The binder, an antibody Fv, covers a surface of a DUF2171 domain-containing protein from Moraxellaceae where the N-terminal helix lies beside several strands and their connecting loops. Acidic side chains are scattered across this surface, with aliphatic and aromatic groups among them. All structures and outcomes here are computed rather than measured, so real binding may differ.

Target sequence: MDLAEQLAVFAEKGNQQRIHLTDGRTLQGWIMEIREDDLLMSTGFSEKQGKDDWIPFTSIHLDQLQYWDTQQSLWAPFTIDPQ

Starting binder: VH: EVQLVESGGGLVQPGGSLRLSCAASGFLLYINLMNWVRQAPGKGLEWVGEIQRRINGGTTHYAESVKGRFTISRDDSKNSLYLQMNSLKTEDTAVYYCARDSPAKLPNGRQGPVVGPWGQGTTVTVSS VL: DIVMTQTPLSLSVTPGQPASISCKSSQSLVDSNGLTLLNWVLQKPGQSPQRLIYEASNRASGVPDRFSGSGSGTDFTLKISRVEAEDVGVYYCMQILSPLTFGQGTKLEIK

Computed backbone of the complex, before any changes:
């Protein structure tokens, strides 16, 4: 699987995803779209407060992907295989 | 920004062949489940077939009415979906659409799939 | 395949009056994540289908609030609280849990 495919699997995990950016920000919300080199991250808990940003893959710490596991009530890690 | 554009329709005689194209922009076809849907004149929407995501083997499934005559394929490098139609019959006359499952943001913050956007379609007429 | 059954197939409504369309599925449309994978689309005369309602009850962007969806499991309803002339067209329910399938369509007309 290429990186975009693995991130598509990540986007389906849990009811929310969390990513950590190289600039120090943490984004929590929903991955809405995936392109070859970036993904659309939607944040906020309502349509009125939602913010959608395209995030380049190169700005994401790919070893720190997390999703909300509702059964365990915790943020669980998601692992990307090296390419 | 997300677009699907169908092309390749036309007039063809019964027993003939035609190849439809669906060009995608703004997303990667191979990470999405893609469908062909058709609509005969004055009739409702009818599913024709699907091609699954590459991670699920790119497996194709077809409606019984077209099985053995139609073939769905994908060219990942061109981000394009195809429908090869052979042994065409008058009942294959329709507008043909390609469509994908797409994510949608729910009011409660959850992500749910929807089908769309829809292209404008391409018209196939099978007539002697 | 999951069979989708719409009633009525045709509906003639006086402007300003409510309309209701029923859709039944041959099996539950709830996926493993608890999402109800039922959509409603509207095809206006001469146009491609367009999204109206997703996950049974959520309006797509730009859809007026006079449209509402409800139901769960196998029984679903689309309601229009006050029908307007621009609402004419054919309404389809469809499911996306399995190979995509559609109801027969409900043609809405103004009388």
């Amino acid at each position: 699987m290429d990186l975009a495919e693995q991130l598509a699997v990540f986007a389906e995990k849990g009811n929310q995803q969390r990513i950590h950016l190289t600039d120090g920000r943490t984004l929590q919300g929903w991955i809405m779209e995936i392109r070859e080199d970036d993904l659309l991250m939607s944040t906020g808990f309502s349509e009125k407060q939602g913010k959608d940003d395209w995030i380049p893959f190169t700005s994401i710490h790919l070893d720190q992907l997390q999703y909300w596991d509702t059964q365990q009530s915790l943020w669980a890690p998601f692992t990307i295989d090296p390419q | 920004e997300v677009q699907l554009v169908e092309s390749g329709g036309g007039l063809v005689q019964p027993g003939g062949s035609l190849r439809l194209s669906c060009a995608a922009s703004g997303f990667l076809l191979y990470i999405n489940l893609m469908n062909w849907v058709r609509q005969a004149p004055g009739k409702g929407l009818e599913w024709v077939g699907e091609i699954q995501r590459r991670i699920n083997g790119g497996t194709t499934h077809y409606a019984e009415s077209v099985k053995g005559r139609f073939t769905i394929s994908r060219d990942d490098s061109k981000n394009s979906l195809y429908l090869q139609m052979n042994s065409l019959k008058t009942e294959d006359t329709a507008v043909y659409y390609c469509a994908r499952d797409s994510p949608a943001k729910l009011p409660n913050g959850r992500q749910g799939p929807v089908v769309g956007p829809w292209g404008q379609g391409t018209t196939v007429t099978v007539s002697s | 395949d999951i069979v989708m059954t719409q009633t009525p197939l045709s509906l003639s409504v006086t402007p300003g009056q409510p309309a209701s369309i029923s859709c039944k599925s041959s099996q539950s449309l709830v996926d493993s994540n608890g999402l109800t994978l039922l959509n409603w689309v509207l095809q206006k005369p001469g146009q491609s289908p367009q999204r109206l309602i997703y996950e049974a009850s959520n309006r797509a962007s730009g859809v007026p609030d006079r449209f509402s969806g409800s139901g769960s499991g196998t029984d679903f309803t689309l309601k229009i609280s006050r029908v307007e002339a621009e609402d004419v067209g054919v309404y389809y329910c469809m499911q996306i849990l399995s190979p995509l399938t559609f109801g027969q369509g409900t043609k809405l007309e103004i009388k």

Residues are numbered sequentially along each chain, without an antibody numbering scheme. Binder residues carry the label VH or VL, and each variant is compared with the baseline, the best design up to that point.

## VH I31Q

Following VH I31Q, predicted binding to the target is sharply reduced. In the baseline, this CDR-H1 isoleucine rests against target E5 and A8 on the helix and I34 on a strand. With glutamine, the binder has no reliable placement, probably because a polar amide is a poor substitute for hydrocarbon between helix and strand. The isoleucine stays.

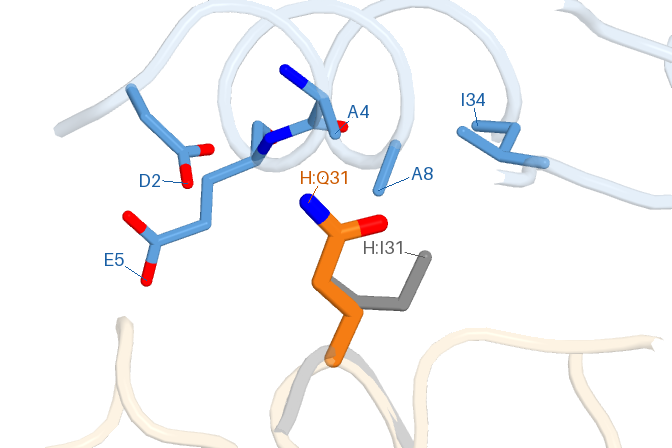
VH I31Q laid onto the baseline pose, with the old side chain in gray, the new one in orange and target D2, A4, E5, A8 and I34 in blue. Each close-up shows one of several predicted models, with close polar atoms joined by dashes; some don't hold up in repeat predictions, and the text doesn't count them.

## VH K105P

The predicted binding verdict on VH K105P: worsened. The CDR-H3 lysine lies along target W30 and M32 and hydrogen bonds to S42. Proline has neither that reach nor a hydrogen bond donor, and it restricts the backbone. Any of these could explain why the variant's pose is uncertain, and the lysine is kept.

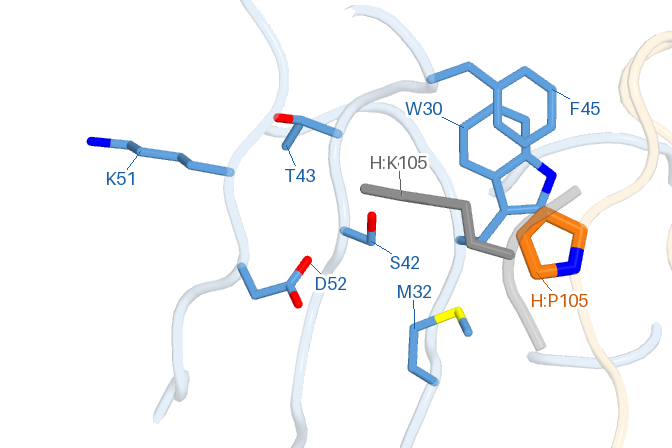
VH K105P, with nearby target residues including W30, M32, S42 and F45.

## VH I31Y/R53N

For the VH I31Y/R53N variant, we'd expect binding to be much weaker than the baseline's. A bulky ring replaces the isoleucine beside target A8 and I34, while neutral asparagine replaces the CDR-H2 arginine that forms a salt bridge with target E12. No dependable complex emerges. Crowding and lost charge are both plausible causes, but this pair cannot separate them, and both mutations are dropped.

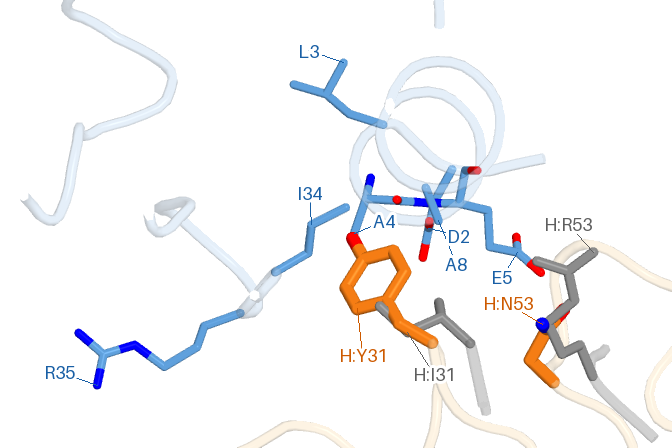
VH I31Y/R53N overlaid on the baseline pose, with target residues including E5, A8, I34 and R35.

## VH R100Y

With VH R100Y, modelled binding falls steeply. The CDR-H3 arginine makes a salt bridge with target E33, which uncharged tyrosine cannot reproduce. The binder no longer settles into a clear position, suggesting that this charge pair helps hold it against the strands. The baseline is unchanged.

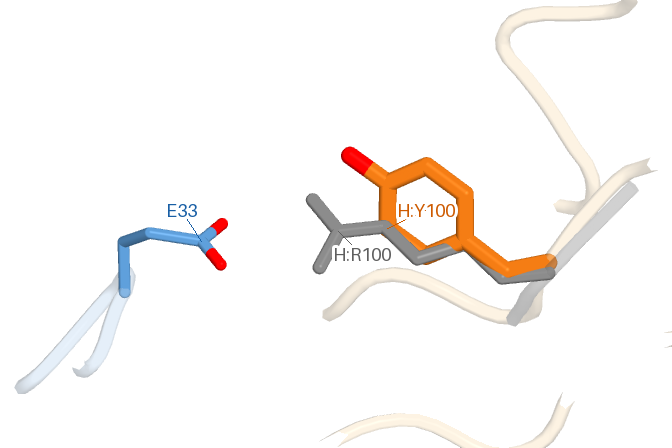
VH R100Y placed on the baseline pose beside target E33.

## VH G116Y

The computed verdict on VH G116Y is improved binding. Neither glycine nor tyrosine at this CDR-H3 position keeps a steady contact with the target, so direct interactions do not explain the gain. Elsewhere, the framework residue VH V2 now sits against target E33, which may mean that the ring adjusts the binder's own packing. This variant becomes the baseline.

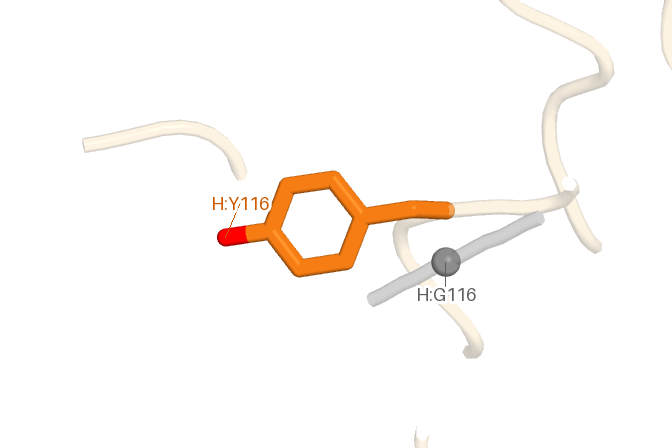
VH G116Y, with no target residue close enough to be drawn.

## VH G26W/Y30N

We'd expect VH G26W/Y30N to bind far more weakly than the baseline. VH G26 only grazes target E33, R35 and W54, whereas VH Y30 hydrogen bonds to target D2 and lies against D2 and E5. The double mutant cannot be placed with confidence. Tryptophan may crowd CDR-H1, asparagine may be too short to cover the helix, or both. Neither is kept.

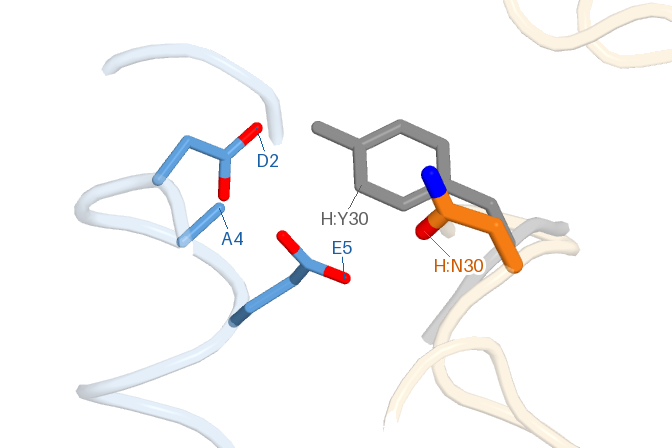
VH Y30N laid onto the baseline pose near target D2, A4 and E5.

## VH Y30L/I31D

Following VH Y30L/I31D, predicted binding is greatly reduced. Leucine lacks the hydroxyl that tyrosine can offer target D2, and aspartate brings a negative charge to the spot where isoleucine meets target E5, A8 and I34. Repulsion from the acidic helix is a reasonable suspect, although with two mutations and no trustworthy pose, the blame cannot be assigned. The baseline stands.

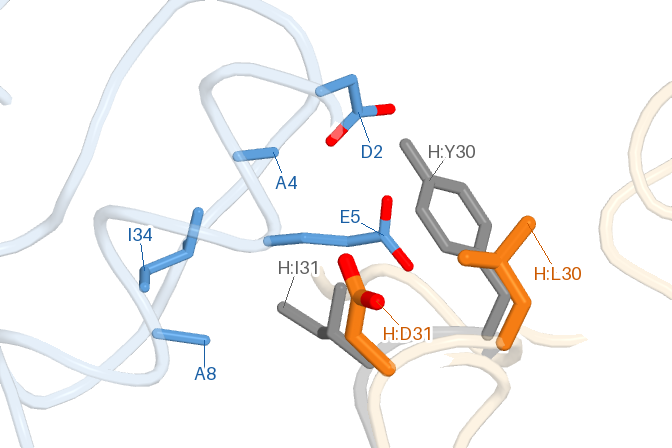
VH Y30L/I31D overlaid on the baseline pose, with target D2, A4, E5, A8 and I34.

## VH P103L

The predicted binding verdict on VH P103L: improved. The CDR-H3 proline has no lasting contact with the target, while leucine just reaches target E12 and M32. Such light contact may be only part of the explanation, since removing proline also frees the backbone. The leucine joins VH Y116 in the baseline.

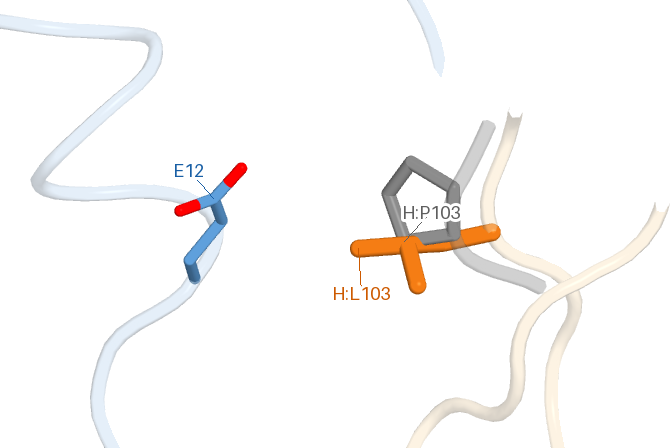
VH P103L beside target E12.

## VH F27P

For VH F27P, we'd expect much weaker binding than the baseline's. The phenylalanine only brushes target E33 and I34. Proline rests on target R35, and neighboring VH L28 gains a backbone hydrogen bond with target I34, so the contacts do not account for the loss. An aromatic residue here often supports the fold of CDR-H1, a role proline would probably fill badly. The phenylalanine stays.

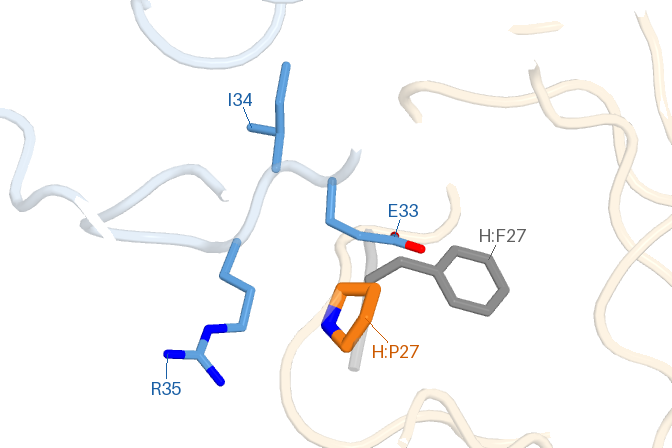
VH F27P with target E33, I34 and R35.

## VH Y30A

After VH Y30A, computed binding drops sharply. Alanine removes both the ring that covers target D2 and E5 and the hydroxyl available to D2, and the binder's position becomes uncertain. This single mutation indicates that the tyrosine matters in its own right, so its loss could have contributed in both earlier pairs that replaced it. The tyrosine is retained.

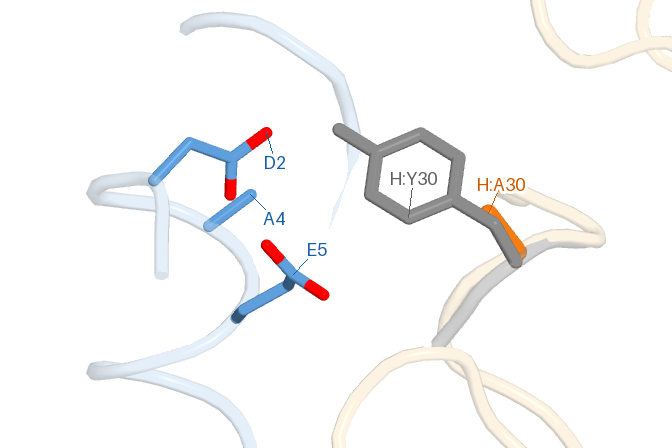
VH Y30A placed on the baseline pose near target D2, A4 and E5.

## VH I31T

The modelled verdict on VH I31T is worse binding. Threonine preserves the contacts with target E5 and A8 but loses the one with I34. It is branched like isoleucine, yet shorter and more polar, so it seems to fit against the helix without spanning the gap to the strand. The baseline keeps isoleucine.

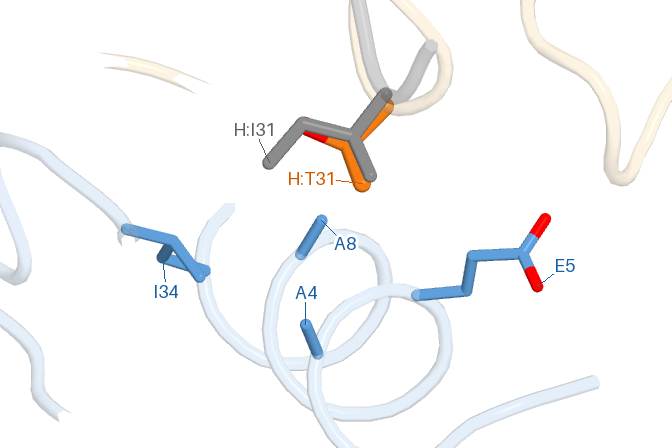
VH I31T with target A4, E5, A8 and I34.

## VL S61Y

For the VL S61Y variant, we'd expect binding on par with the baseline's. The CDR-L2 serine makes only a glancing contact with target E47, and tyrosine finds no consistent partner. There appears to be room for a ring at this edge of the interface, but little for it to do. The serine stays.

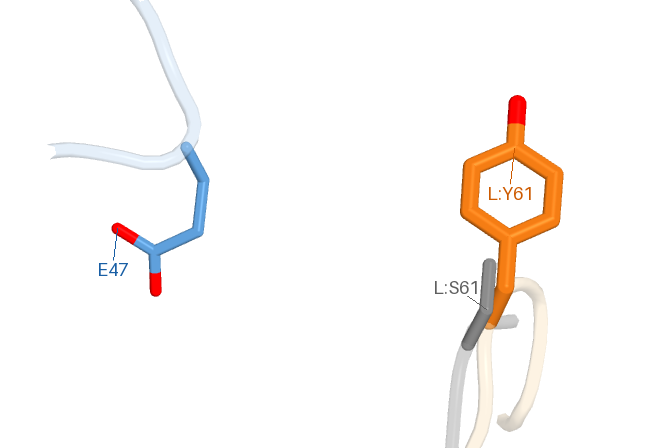
VL S61Y near target E47.

## VH R53K

Following VH R53K, predicted binding is enhanced. Both arginine and lysine form a salt bridge with target E12, so the contacts alone do not explain the difference. Lysine's smaller charged tip may simply fit more easily beside the helix. It is carried into the baseline.

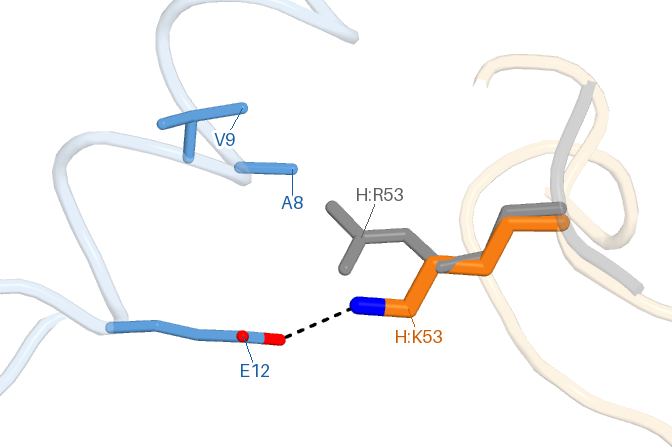
VH R53K with target A8, V9 and E12.

## VH Q111M/VL I96L

The predicted binding verdict on VH Q111M/VL I96L: improved. In CDR-H3, glutamine lies against target W30, while methionine covers both W30 and M32, a natural match for a flexible, nonpolar side chain. The surrounding loop also engages further. VH P107 meets target F45, VH G109 forms a backbone-to-backbone hydrogen bond with target Q16, and the backbone of VH R110 hydrogen bonds to target W30.

VL position 96, in CDR-L3, has no steady target contact before or after, though this pair cannot exclude an indirect effect. Both mutations enter the baseline.

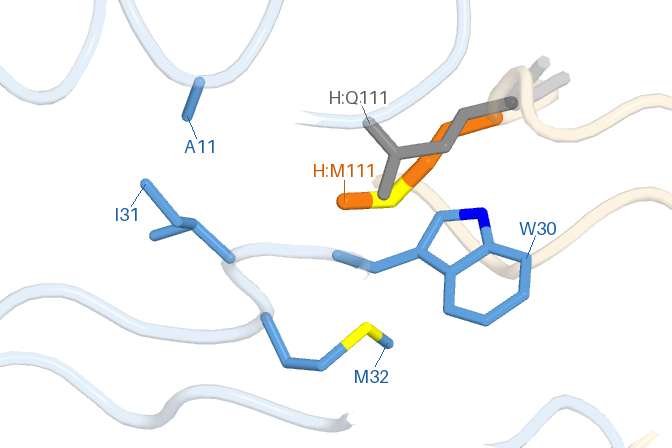
VH Q111M with target A11, W30, I31 and M32.

## VH M111Q

For VH M111Q, we'd expect weaker binding than the baseline's. Restoring glutamine keeps the contact with target W30 but gives up M32. VH K105 and P107 also lose touch with target F45, and the bond between VH G109 and target Q16 disappears. Because VL L96 is still present, this variant isolates a benefit from methionine, which seems to help seat the surrounding loop. Methionine stays.

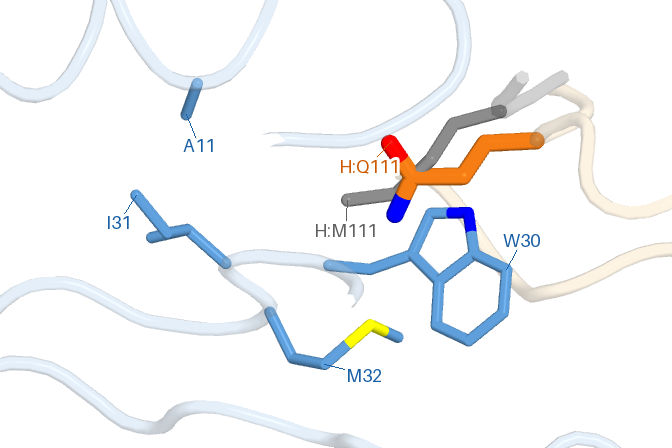
VH M111Q with target A11, W30, I31 and M32.

## VH I31Y

Following VH I31Y, modelled binding is greatly reduced. Isoleucine's fit against target E5, A8 and I34 gives way to a complex with no well-defined pose. Tyrosine is therefore damaging even without the accompanying VH R53N, probably because its ring is too large for the space. The mutation is dropped.

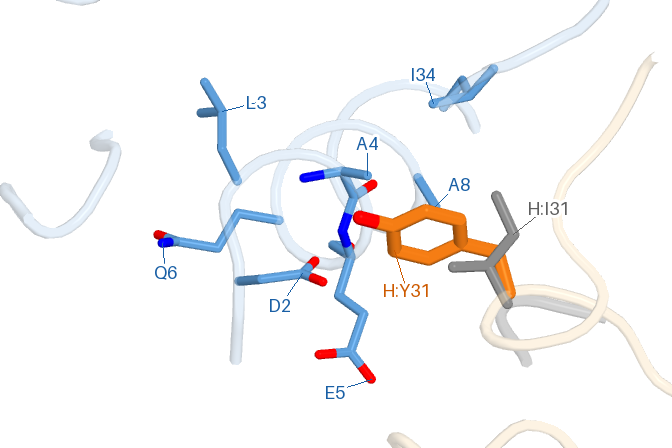
VH I31Y laid onto the baseline pose, with target residues including A4, E5, A8 and I34.

## What this target wants

The best design combines VH R53K/P103L/Q111M/G116Y with VL I96L. It is predicted to bind far better than the starting design, and its interface is modelled with confidence.

Final binder: VH: EVQLVESGGGLVQPGGSLRLSCAASGFLLYINLMNWVRQAPGKGLEWVGEIQKRINGGTTHYAESVKGRFTISRDDSKNSLYLQMNSLKTEDTAVYYCARDSLAKLPNGRMGPVVYPWGQGTTVTVSS VL: DIVMTQTPLSLSVTPGQPASISCKSSQSLVDSNGLTLLNWVLQKPGQSPQRLIYEASNRASGVPDRFSGSGSGTDFTLKISRVEAEDVGVYYCMQLLSPLTFGQGTKLEIK

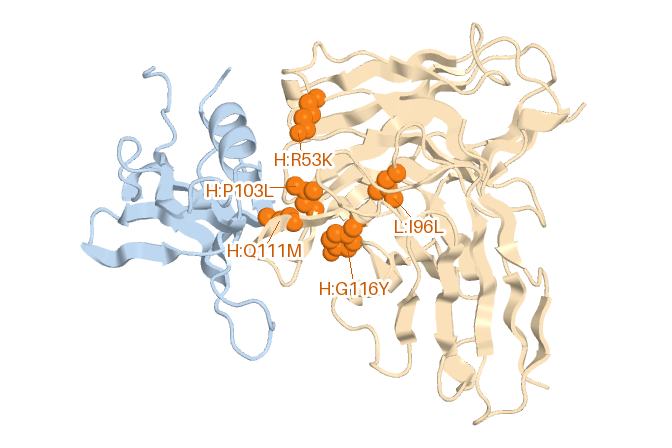
The whole final complex, with the target in pale blue, the binder in pale orange and the side chains that differ from the start as orange spheres.

The predictions favor an interface carried almost entirely by VH. At the target's helix, they favor tyrosine at VH 30, to cover target D2 and E5 and supply a hydrogen bond, and a medium-sized hydrophobic side chain at VH 31, to bridge target A8 and I34. Isoleucine outranks every replacement tried there.

The acidic residues call for positive partners: lysine at VH 53 for target E12, and arginine at VH 100 for target E33. VH R54 pairs with target D2 and E5, while VH L28 and I55 add nonpolar packing, although none of these three is tested by mutation.

Over target W30, M32 and F45, the predictions favor long, flexible side chains in CDR-H3, with methionine at VH 111 and lysine at VH 105, backed by hydrogen bonds from the loop's backbone to target N15, Q16 and W30. Leucine at VH 103, which ends up against target E12, is also favored, as is tyrosine at VH 116, apparently for indirect reasons.

The changes they disfavor are polar or bulky residues at VH 31, removing the ring at VH 30, giving up the positive charge that faces target E33, and proline at VH 27 or 105.